Shaping a Nanobody Against a Cupin Domain

The nanobody covered a patch of a bacterial cupin type-2 domain-containing protein where an acidic loop runs between short strands bearing small and nonpolar side chains.

Target sequence: MINRVFEFTHPALPGVSVFALGTETEIGKRQEVLVCIPPNGTIPLHKHSVDAEMYIVHGTATLLSDDSELDGAVVATGTRVFFQKSMNHGFKAGDKGMKFISRNNGIVNADSQKWDIEFAAV

Starting nanobody: QVQLVESGGGLVQPGGSLRLSCVASGFSLSSYPINWFRQAPGKEREFVAGVLRKTAIAYYADSVKGRFTVSRDDAKNTVYLQMNSLKPEDTGVYYCKRFNSRTGEDLWGQGTQVTVSS

This is the structural model for those sequences.
Amino acid sequence: MINRVFEFTHPALPGVSVFALGTETEIGKRQEVLVCIPPNGTIPLHKHSVDAEMYIVHGTATLLSDDSELDGAVVATGTRVFFQKSMNHGFKAGDKGMKFISRNNGIVNADSQKWDIEFAAV
Amino acid sequence: QVQLVESGGGLVQPGGSLRLSCVASGFSLSSYPINWFRQAPGKEREFVAGVLRKTAIAYYADSVKGRFTVSRDDAKNTVYLQMNSLKPEDTGVYYCKRFNSRTGEDLWGQGTQVTVSS
């Protein structure tokens, strides 16, 4: 059987696609999403109310982060990044764009089309 | 003005070594992670290696892991890329890069040519 997964977009994230992967777990509302950032695209500095664990699977990006140790570091395929809840983070994708799998406790809600995302104030 | 300047490139035979330098002026390298990229003719720029600002933890692309070592010397405002066991596929222009999250600006060096050929 071949199934198409749900695709989500956000008005503040032009060109960025988010795909719900597999089924949510009922325990802790675990979910996995594939996030696709277009070439030279940006996910601005933002935070979630849950932890997120990210695995880079394609391309590169420069991290934006509240953690000054990580701010400006480049992540590439095979990199794991962990962000604690309420930690601001973002990405500036390279020339090939960037794709990552996020494992988290519910950043998107497939039924309501809602997002747990708070962009940093300017 | 602020700039990054790479040096140390050249022509080397396969299996040889080169040491690249990336010198910053107009700002302190101690405030930033620094990342090395390379670009072969007709190809897109690719990530090579980087080094974190405080811990100086290094991270590498799979294609160079075990052969390249990145390090920083903040007193000299310099980052180094030691390249060992060089292969023809390592040929390209090598750049260092800084990202400023306050401005959203990448700062690139002008690059240094590395050619690995017999």
């Amino acid at each position: 059987m071949i199934n198409r997964v749900f695709e989500f977009t956000h008005p503040a994230l032009p060109g960025v696609s988010v795909f719900a992967l597999g089924t949510e777990t009922e325990i802790g509302k675990r979910q996995e999403v594939l996030v696709c950032i277009p070439p030279n695209g940006t996910i601005p500095l933002h935070k979630h109310s849950v932890d997120a664990e990210m695995y880079i699977v394609h391309g590169t990006a420069t991290l934006l982060s509240d953690d000054s140790e990580l701010d400006g570091a480049v992540v590439a395929t095979g990199t794991r990044v962990f962000f604690q809840k309420s930690m601001n983070h973002g990405f500036k994708a390279g020339d090939k764009g960037m794709k990552f799998i996020s494992r988290n406790n519910g950043i998107v809600n497939a039924d309501s089309q809602k997002w747990d995302i708070e962009f940093a104030a300017v | 003005q602020v700039q990054l300047v790479e040096s140390g490139g050249g022509l080397v035979q396969p299996g040889g070594s080169l040491r690249l330098s990336c010198v910053a002026s107009g700002f302190s390298l101690s405030s930033y992670p620094i990342n090395w990229f390379r670009q072969a003719p007709g190809k897109e720029r690719e990530f090579v290696a980087g080094v974190l600002r405080k811990t100086a933890i290094a991270y590498y692309a799979d294609s160079v892991k075990g052969r390249f070592t990145v390090s920083r010397d903040d007193a000299k405002n310099t980052v180094y890329l030691q390249m060992n066991s060089l292969k023809p596929e390592d040929t390209g222009v090598y750049y260092c890069k800084r990202f400023n999250s306050r401005t959203g600006e990448d700062l690139w060096g002008q690059g240094t040519q590395v050619t690995v050929s017999s």

All structures and effects were computed, not measured, by comparing predicted models of the complex. Residues are numbered sequentially along each chain, without an antibody numbering scheme. Every substitution was in the binder and was made on the current lead, initially the starting nanobody.

The first mutant carried Ser101→His in CDR3, where the serine hydrogen-bonded to target Asp71. The predicted effect was strongly negative, and the binder could not be placed reliably. An imidazole ring probably could not reproduce the close fit of a small hydroxyl.

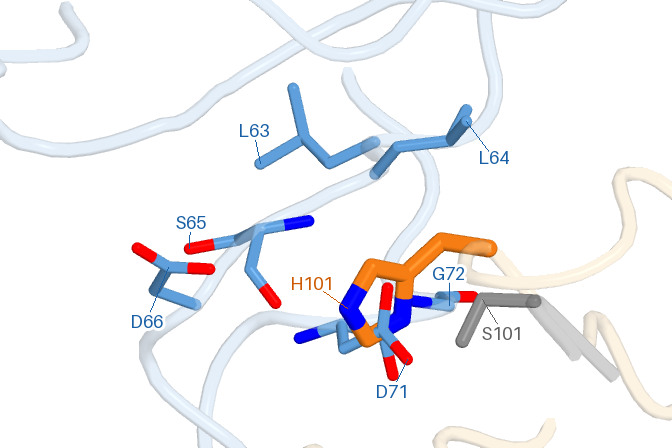
Ser101→His near target Leu64 and Asp71, overlaid on the earlier pose, with the old side chain gray, the new one orange and target residues blue. Each close-up shows one of several predicted models, with close polar atoms joined by dashes; the description keeps to bonds found in a majority of the models.

Tyr59→Phe in CDR2 was paired with Gly104→Asp in CDR3. The tyrosine grazed target Ala73 and Val74, and the glycine grazed target Lys92. Together they had a large negative predicted effect, leaving the docking uncertain. Such light contacts explain little, though losing a hydroxyl or a flexible glycine may have mattered.

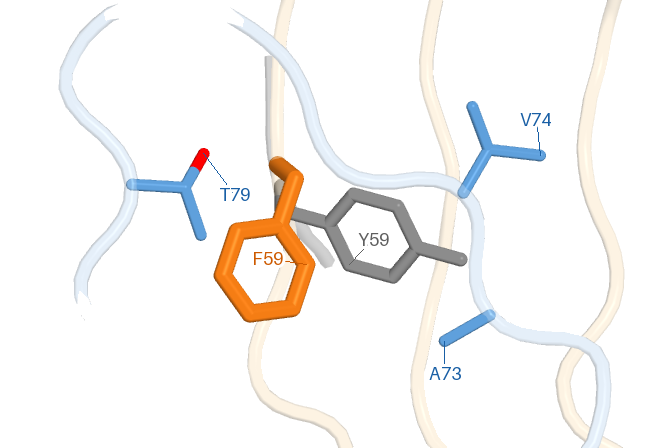
Tyr59→Phe beside target Ala73 and Val74.

Leu52→Lys and Lys54→His altered two CDR2 residues that met target Glu69, the leucine by packing and the lysine through its backbone. The predicted effect was sharply negative. No dependable arrangement emerged, suggesting that a positive charge near the glutamate could not make up for disturbing this loop.

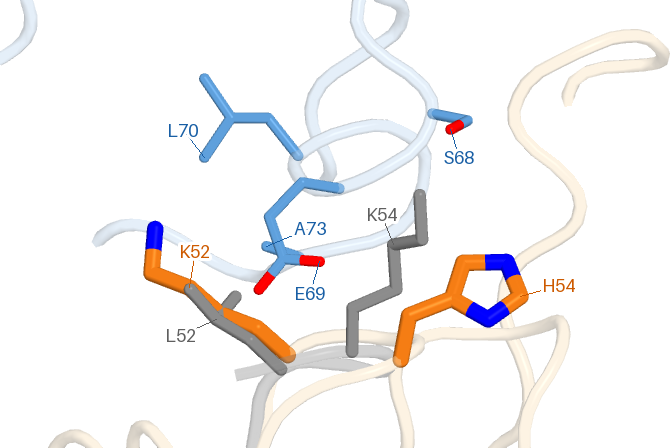
Leu52→Lys and Lys54→His near target Glu69 and Leu70, overlaid on the earlier pose.

Next came Thr55→Asn and Phe99→Gln. Thr55 in CDR2 packed against target Glu69 and hydrogen-bonded to it through both backbone and side chain, while Phe99 in CDR3 rested on target Thr62, Leu64 and Gly72. The prediction was heavily negative, with no trustworthy complex. Either the altered hydrogen-bond geometry or the loss of aromatic packing could have been responsible.

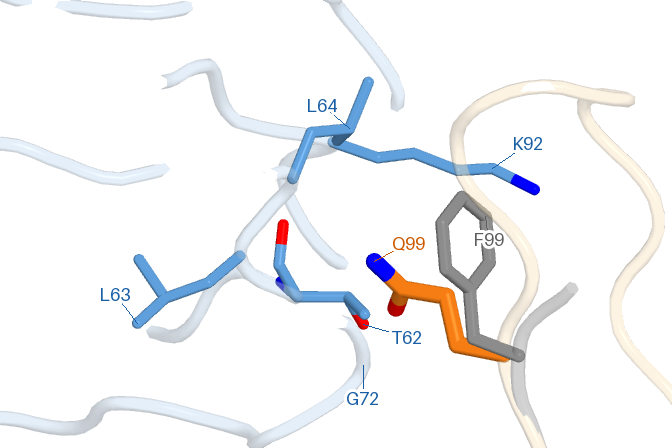
Phe99→Gln near target Thr62, Leu64 and Gly72, overlaid on the earlier pose.

Another mutant combined Pro33→Arg with Ala56→Lys. The CDR1 proline lay against target Asp71, Gly72 and Ala73, and the CDR2 alanine brushed target Glu69. Their predicted effect was very negative, and the binder's position became unclear. Although both new charges complemented the acidic loop, arginine may have been too long for so close a contact.

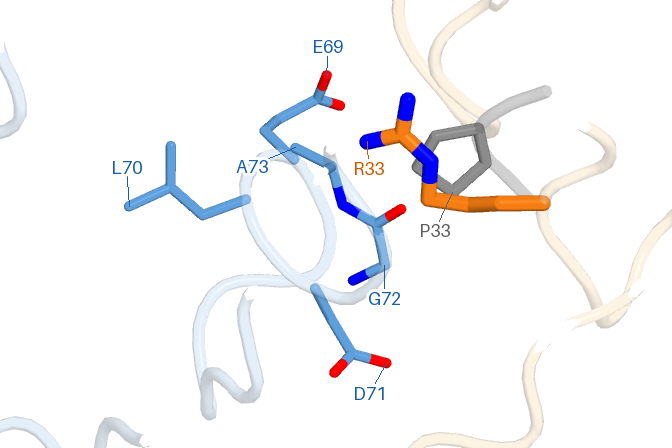
Pro33→Arg beside target Asp71, Gly72 and Ala73.

Thr55→Leu and Ala56→Leu replaced the threonine bonded to target Glu69 and the alanine at that residue's edge. A strongly negative predicted effect followed, again without a credible docking. Leucine has no hydroxyl to offer a carboxylate, a plausible cause that could not be separated from the added bulk at position 56.

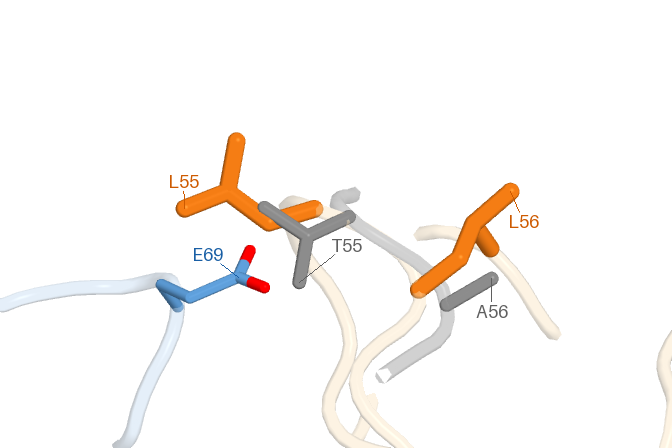
Thr55→Leu and Ala56→Leu near target Glu69, overlaid on the earlier pose.

Arg53→Gly removed a CDR2 side chain that hydrogen-bonded to target Ser68 and leaned on Ser68 and Glu69. The predicted effect was positive, and this mutant became the current lead. The backbone of Gly53 now bonded to Glu69. In the binder's CDR1, Ser31 and Tyr32 reached Ser68 and Pro33 reached Glu69, although binder Lys97 lost its bond to target Thr62. Removing the arginine apparently let both loops settle closer.

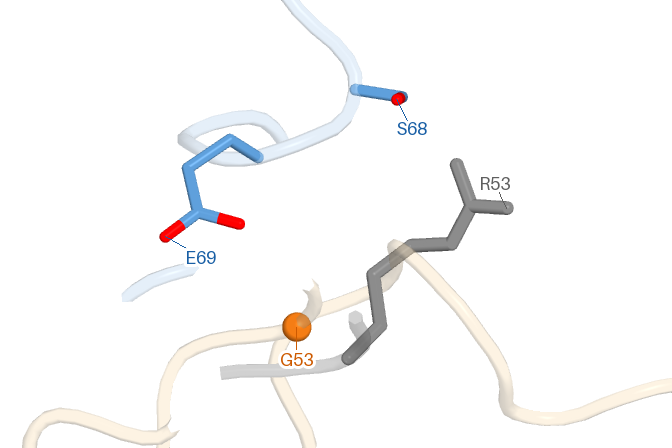
Arg53→Gly beside target Ser68 and Glu69.

On this background, Lys54→Asp was combined with Arg102→Asn. The lysine's backbone bonded to target Glu69, and the CDR3 arginine formed a salt bridge and a hydrogen bond with target Asp66. The predicted effect was negative. Asp54 kept the backbone bond but put a negative charge beside Glu69, while Asn102 only skimmed target Asp71. Repulsion was a likely contributor, possibly along with the lost bridge.

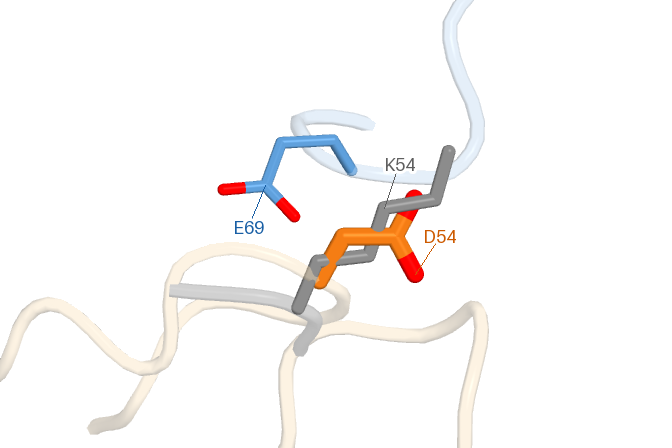
Lys54→Asp beside target Glu69.

Pro33→Ala shortened a residue that now lay along the target from Glu69 to Ala73. On its own, it had a large negative predicted effect and left the complex poorly defined. A methyl group presumably filled too little of the space the ring had occupied.

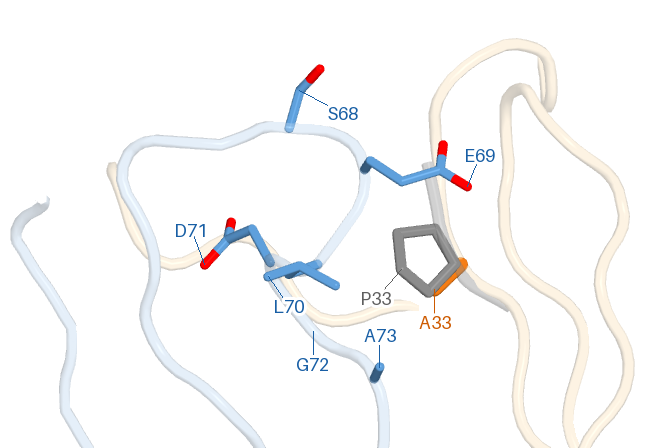
Pro33→Ala beside target residues Glu69 to Ala73.

Gly53→Ala and Ser101→Tyr were tested together. The glycine bonded to target Glu69, while the serine packed against target Leu64 and held Asp71 through backbone and side chain. The predicted effect proved severely negative, with no reliable placement. Both substitutions added bulk at close contacts, and either might have crowded the interface.

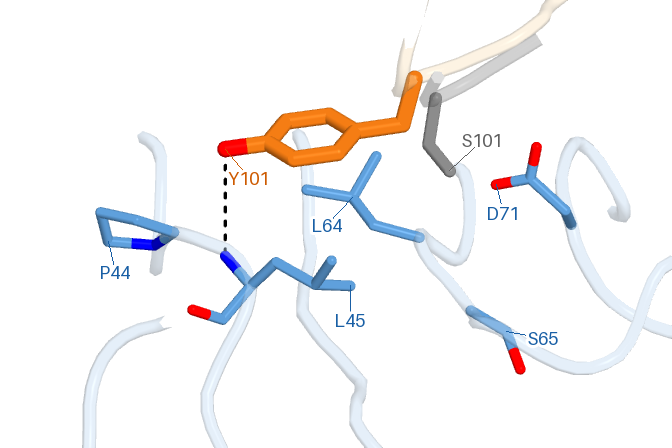
Ser101→Tyr near target Leu45, Leu64 and Asp71.

Leu52→Arg with Ser101→Ile changed the leucine resting on target Glu69 and the serine bonded to target Asp71. Here the prediction was strongly negative and the binding mode unresolved. Isoleucine could not supply the serine's side-chain bond, and arginine may have fitted poorly in the leucine's place.

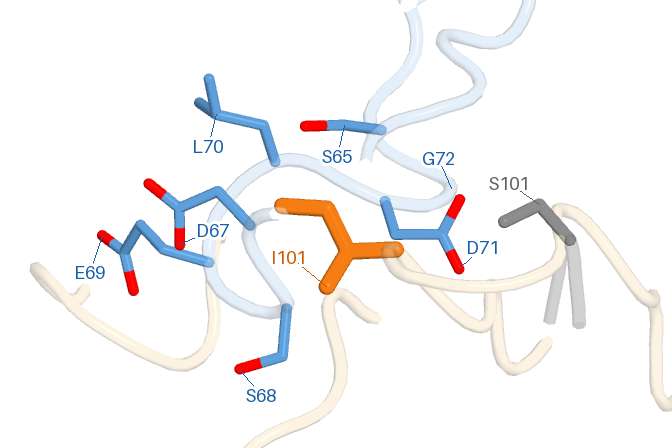
Ser101→Ile near target Ser65 and Asp71, overlaid on the earlier pose.

Ser101→Tyr was then paired with Ser31→Thr, at a CDR1 residue whose backbone bonded to target Ser68. The predicted effect was again strongly negative. Thr31 preserved its bond, and Tyr101 packed against target Leu45 and Asp71, but only its backbone still bonded to the aspartate. Binder Tyr32 also left Ser68. As with the other replacements for Ser101, the loss of a short, well-placed hydroxyl offered a likely explanation.

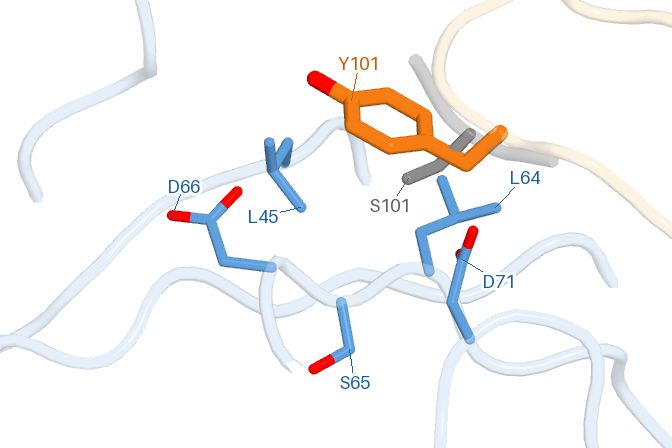
Ser101→Tyr beside target Leu45, Leu64 and Asp71.

In CDR3, Asn100→Thr and Arg102→Lys replaced an asparagine that lightly touched target Asp71 and the arginine bridged to target Asp66. The pair had a positive predicted effect and was carried into the current lead. Both new residues merely grazed Asp71, so the Asp66 bridge was dispensable here. Binder Leu52 gained contact with target Leu70 and binder Lys97 regained target Thr62, while binder Ser31 and Tyr32 released target Ser68. These mixed changes did not clearly explain the gain.

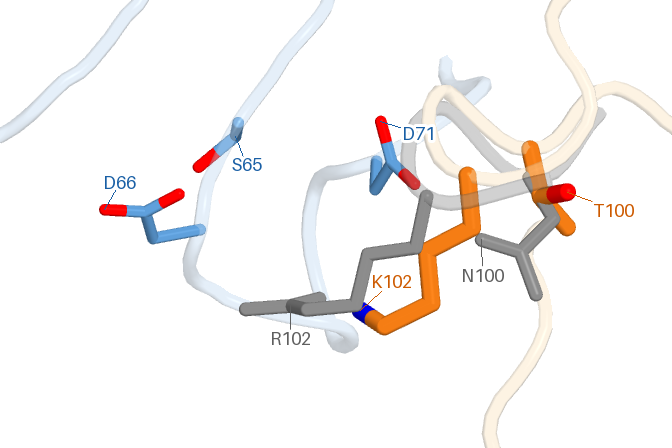
Asn100→Thr and Arg102→Lys near target Asp66 and Asp71.

Thr100→Tyr and Asp106→Gly followed, also in CDR3. The threonine sat at the fringe of target Asp71, and the aspartate formed a salt bridge with target Lys92. For this mutant the predicted effect was negative. Tyr100 added no substantial contact, Gly106 made no lasting one, and the newly gained contacts of binder Leu52 and Lys97 disappeared. Losing the charge pair may have loosened this edge.

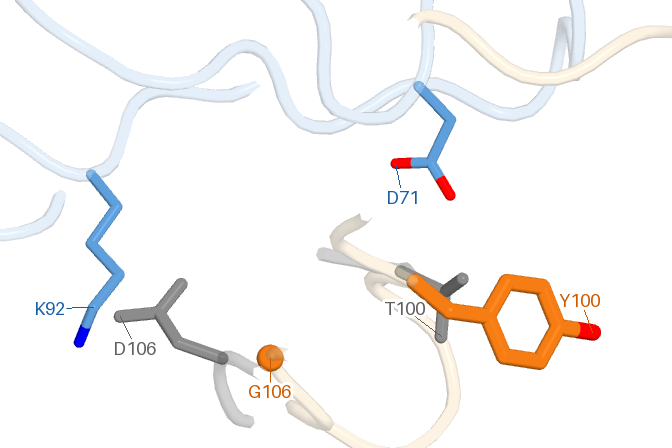
Thr100→Tyr and Asp106→Gly near target Asp71 and Lys92.

Leu52→Gly stripped away a side chain packed against target Glu69 and Leu70. The predicted effect was markedly negative. Glycine scarcely reached Glu69, binder Pro33 lost target Leu70, and binder Lys97 lost target Thr62. The leucine's compact nonpolar bulk probably supported the surrounding interface, consistent with the earlier lysine and arginine mutants.

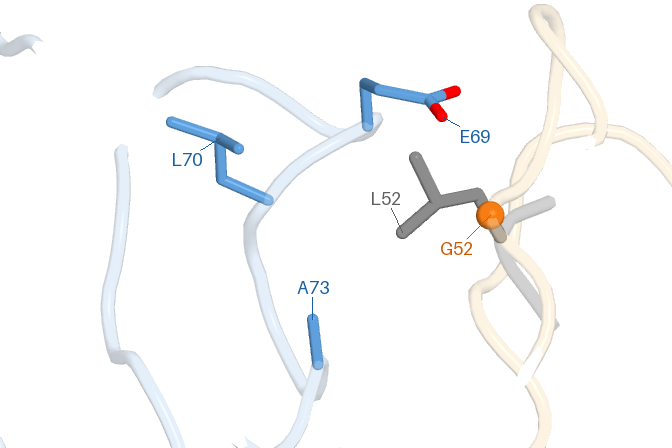
Leu52→Gly beside target Glu69 and Leu70.

Tyr59→Arg and Phe99→Leu removed two aromatic rings, the first now resting on target Ala73 and Val74 and the second on target Thr62, Leu64, Gly72 and Lys92. A large negative effect was predicted. The binder shifted to a different pose, with Arg59 against target Leu45 and Ala120 and bridged to Asp66, and Leu99 lacking any stable partner. One or both rings had probably helped fix the original orientation.

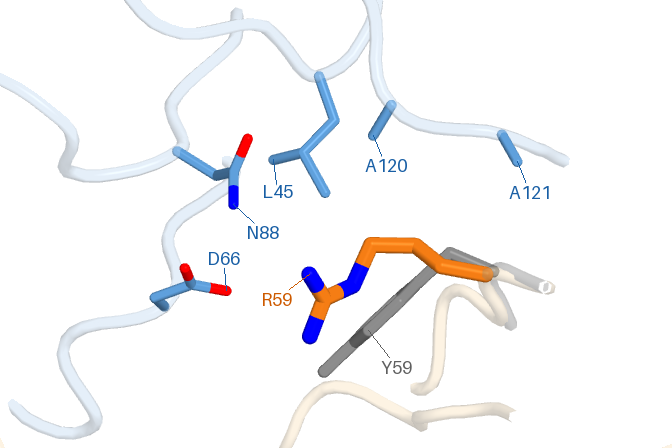
Tyr59→Arg near target Leu45, Asp66 and Ala120, with the old binder overlaid on the new pose.

Pro33→Gln and Tyr59→Glu changed the residues covering target Glu69 to Ala73 and target Ala73 and Val74, respectively. The predicted effect was deeply negative, and no convincing complex was found. Flexible polar side chains were probably poor substitutes for rings on this closely packed stretch.

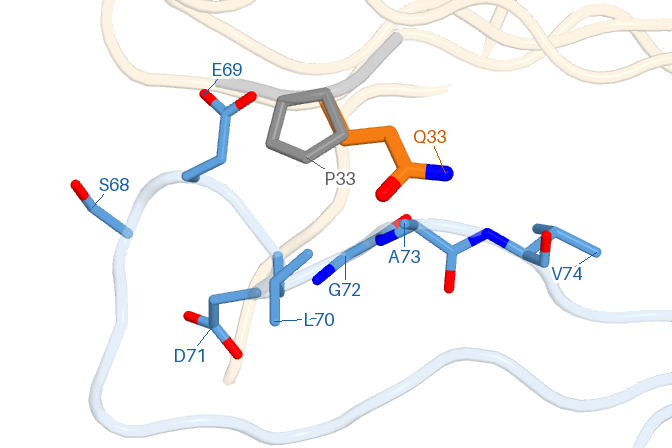
Pro33→Gln near target residues Glu69 to Val74, overlaid on the earlier pose.

Pro33→Val changed the same proline and was accompanied by Ile57→Thr, at a CDR2 residue with no persistent target contact. The predicted effect was positive, making this the current lead. Val33 covered target Leu70 to Ala73, and Thr57 brushed target Glu69. Binder Gly53 gained a bond between its backbone and that of Glu69, and binder Lys54 packed against Glu69 and formed a salt bridge with target Asp67. Some contacts lapsed, including binder Leu52 with Leu70 and binder Lys97 with target Thr62. Valine, nonpolar and close to proline in size, may have kept the fit while letting CDR2 settle, though neither substitution was tested alone.

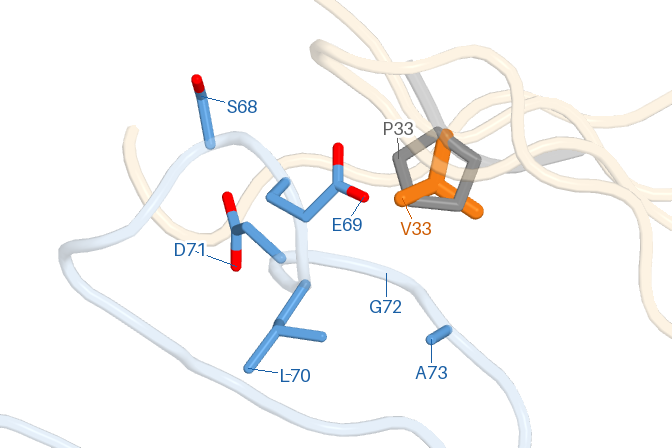
Pro33→Val beside target Leu70, Asp71, Gly72 and Ala73.

This was the best design overall, carrying Pro33→Val, Arg53→Gly, Ile57→Thr, Asn100→Thr and Arg102→Lys. Its interface was modelled with confidence, and its predicted binding was far better than that of the starting nanobody.

Final nanobody: QVQLVESGGGLVQPGGSLRLSCVASGFSLSSYVINWFRQAPGKEREFVAGVLGKTATAYYADSVKGRFTVSRDDAKNTVYLQMNSLKPEDTGVYYCKRFTSKTGEDLWGQGTQVTVSS

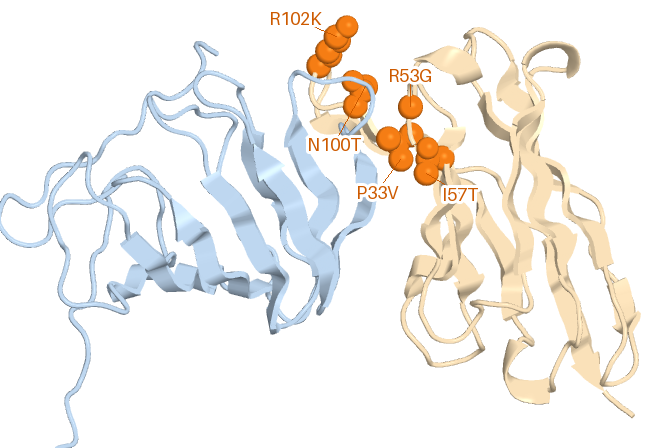
The final complex, with the target pale blue, the binder pale orange and side chains that differ from the start as orange spheres.

The predictions favor a binder that meets this target's acidic loop closely, with backbone and small hydroxyl groups. Around target Glu69, that means leucine at binder position 52, glycine at 53 and threonine at 55, with Lys54 reaching target Asp67. Target Asp71 is best served by Ser101, joined by Thr100. Position 33 needs a compact nonpolar residue, valine or proline, over target Leu70 to Ala73. The aromatic Tyr59 and Phe99 cover the strands at target Val74 and Leu64, although neither was varied alone. The predictions disfavor bulk at 101, tiny or long polar side chains at 33 and 52, and probably a negative charge at 54. Adding positive charge simply because the target is acidic was no substitute for a close fit.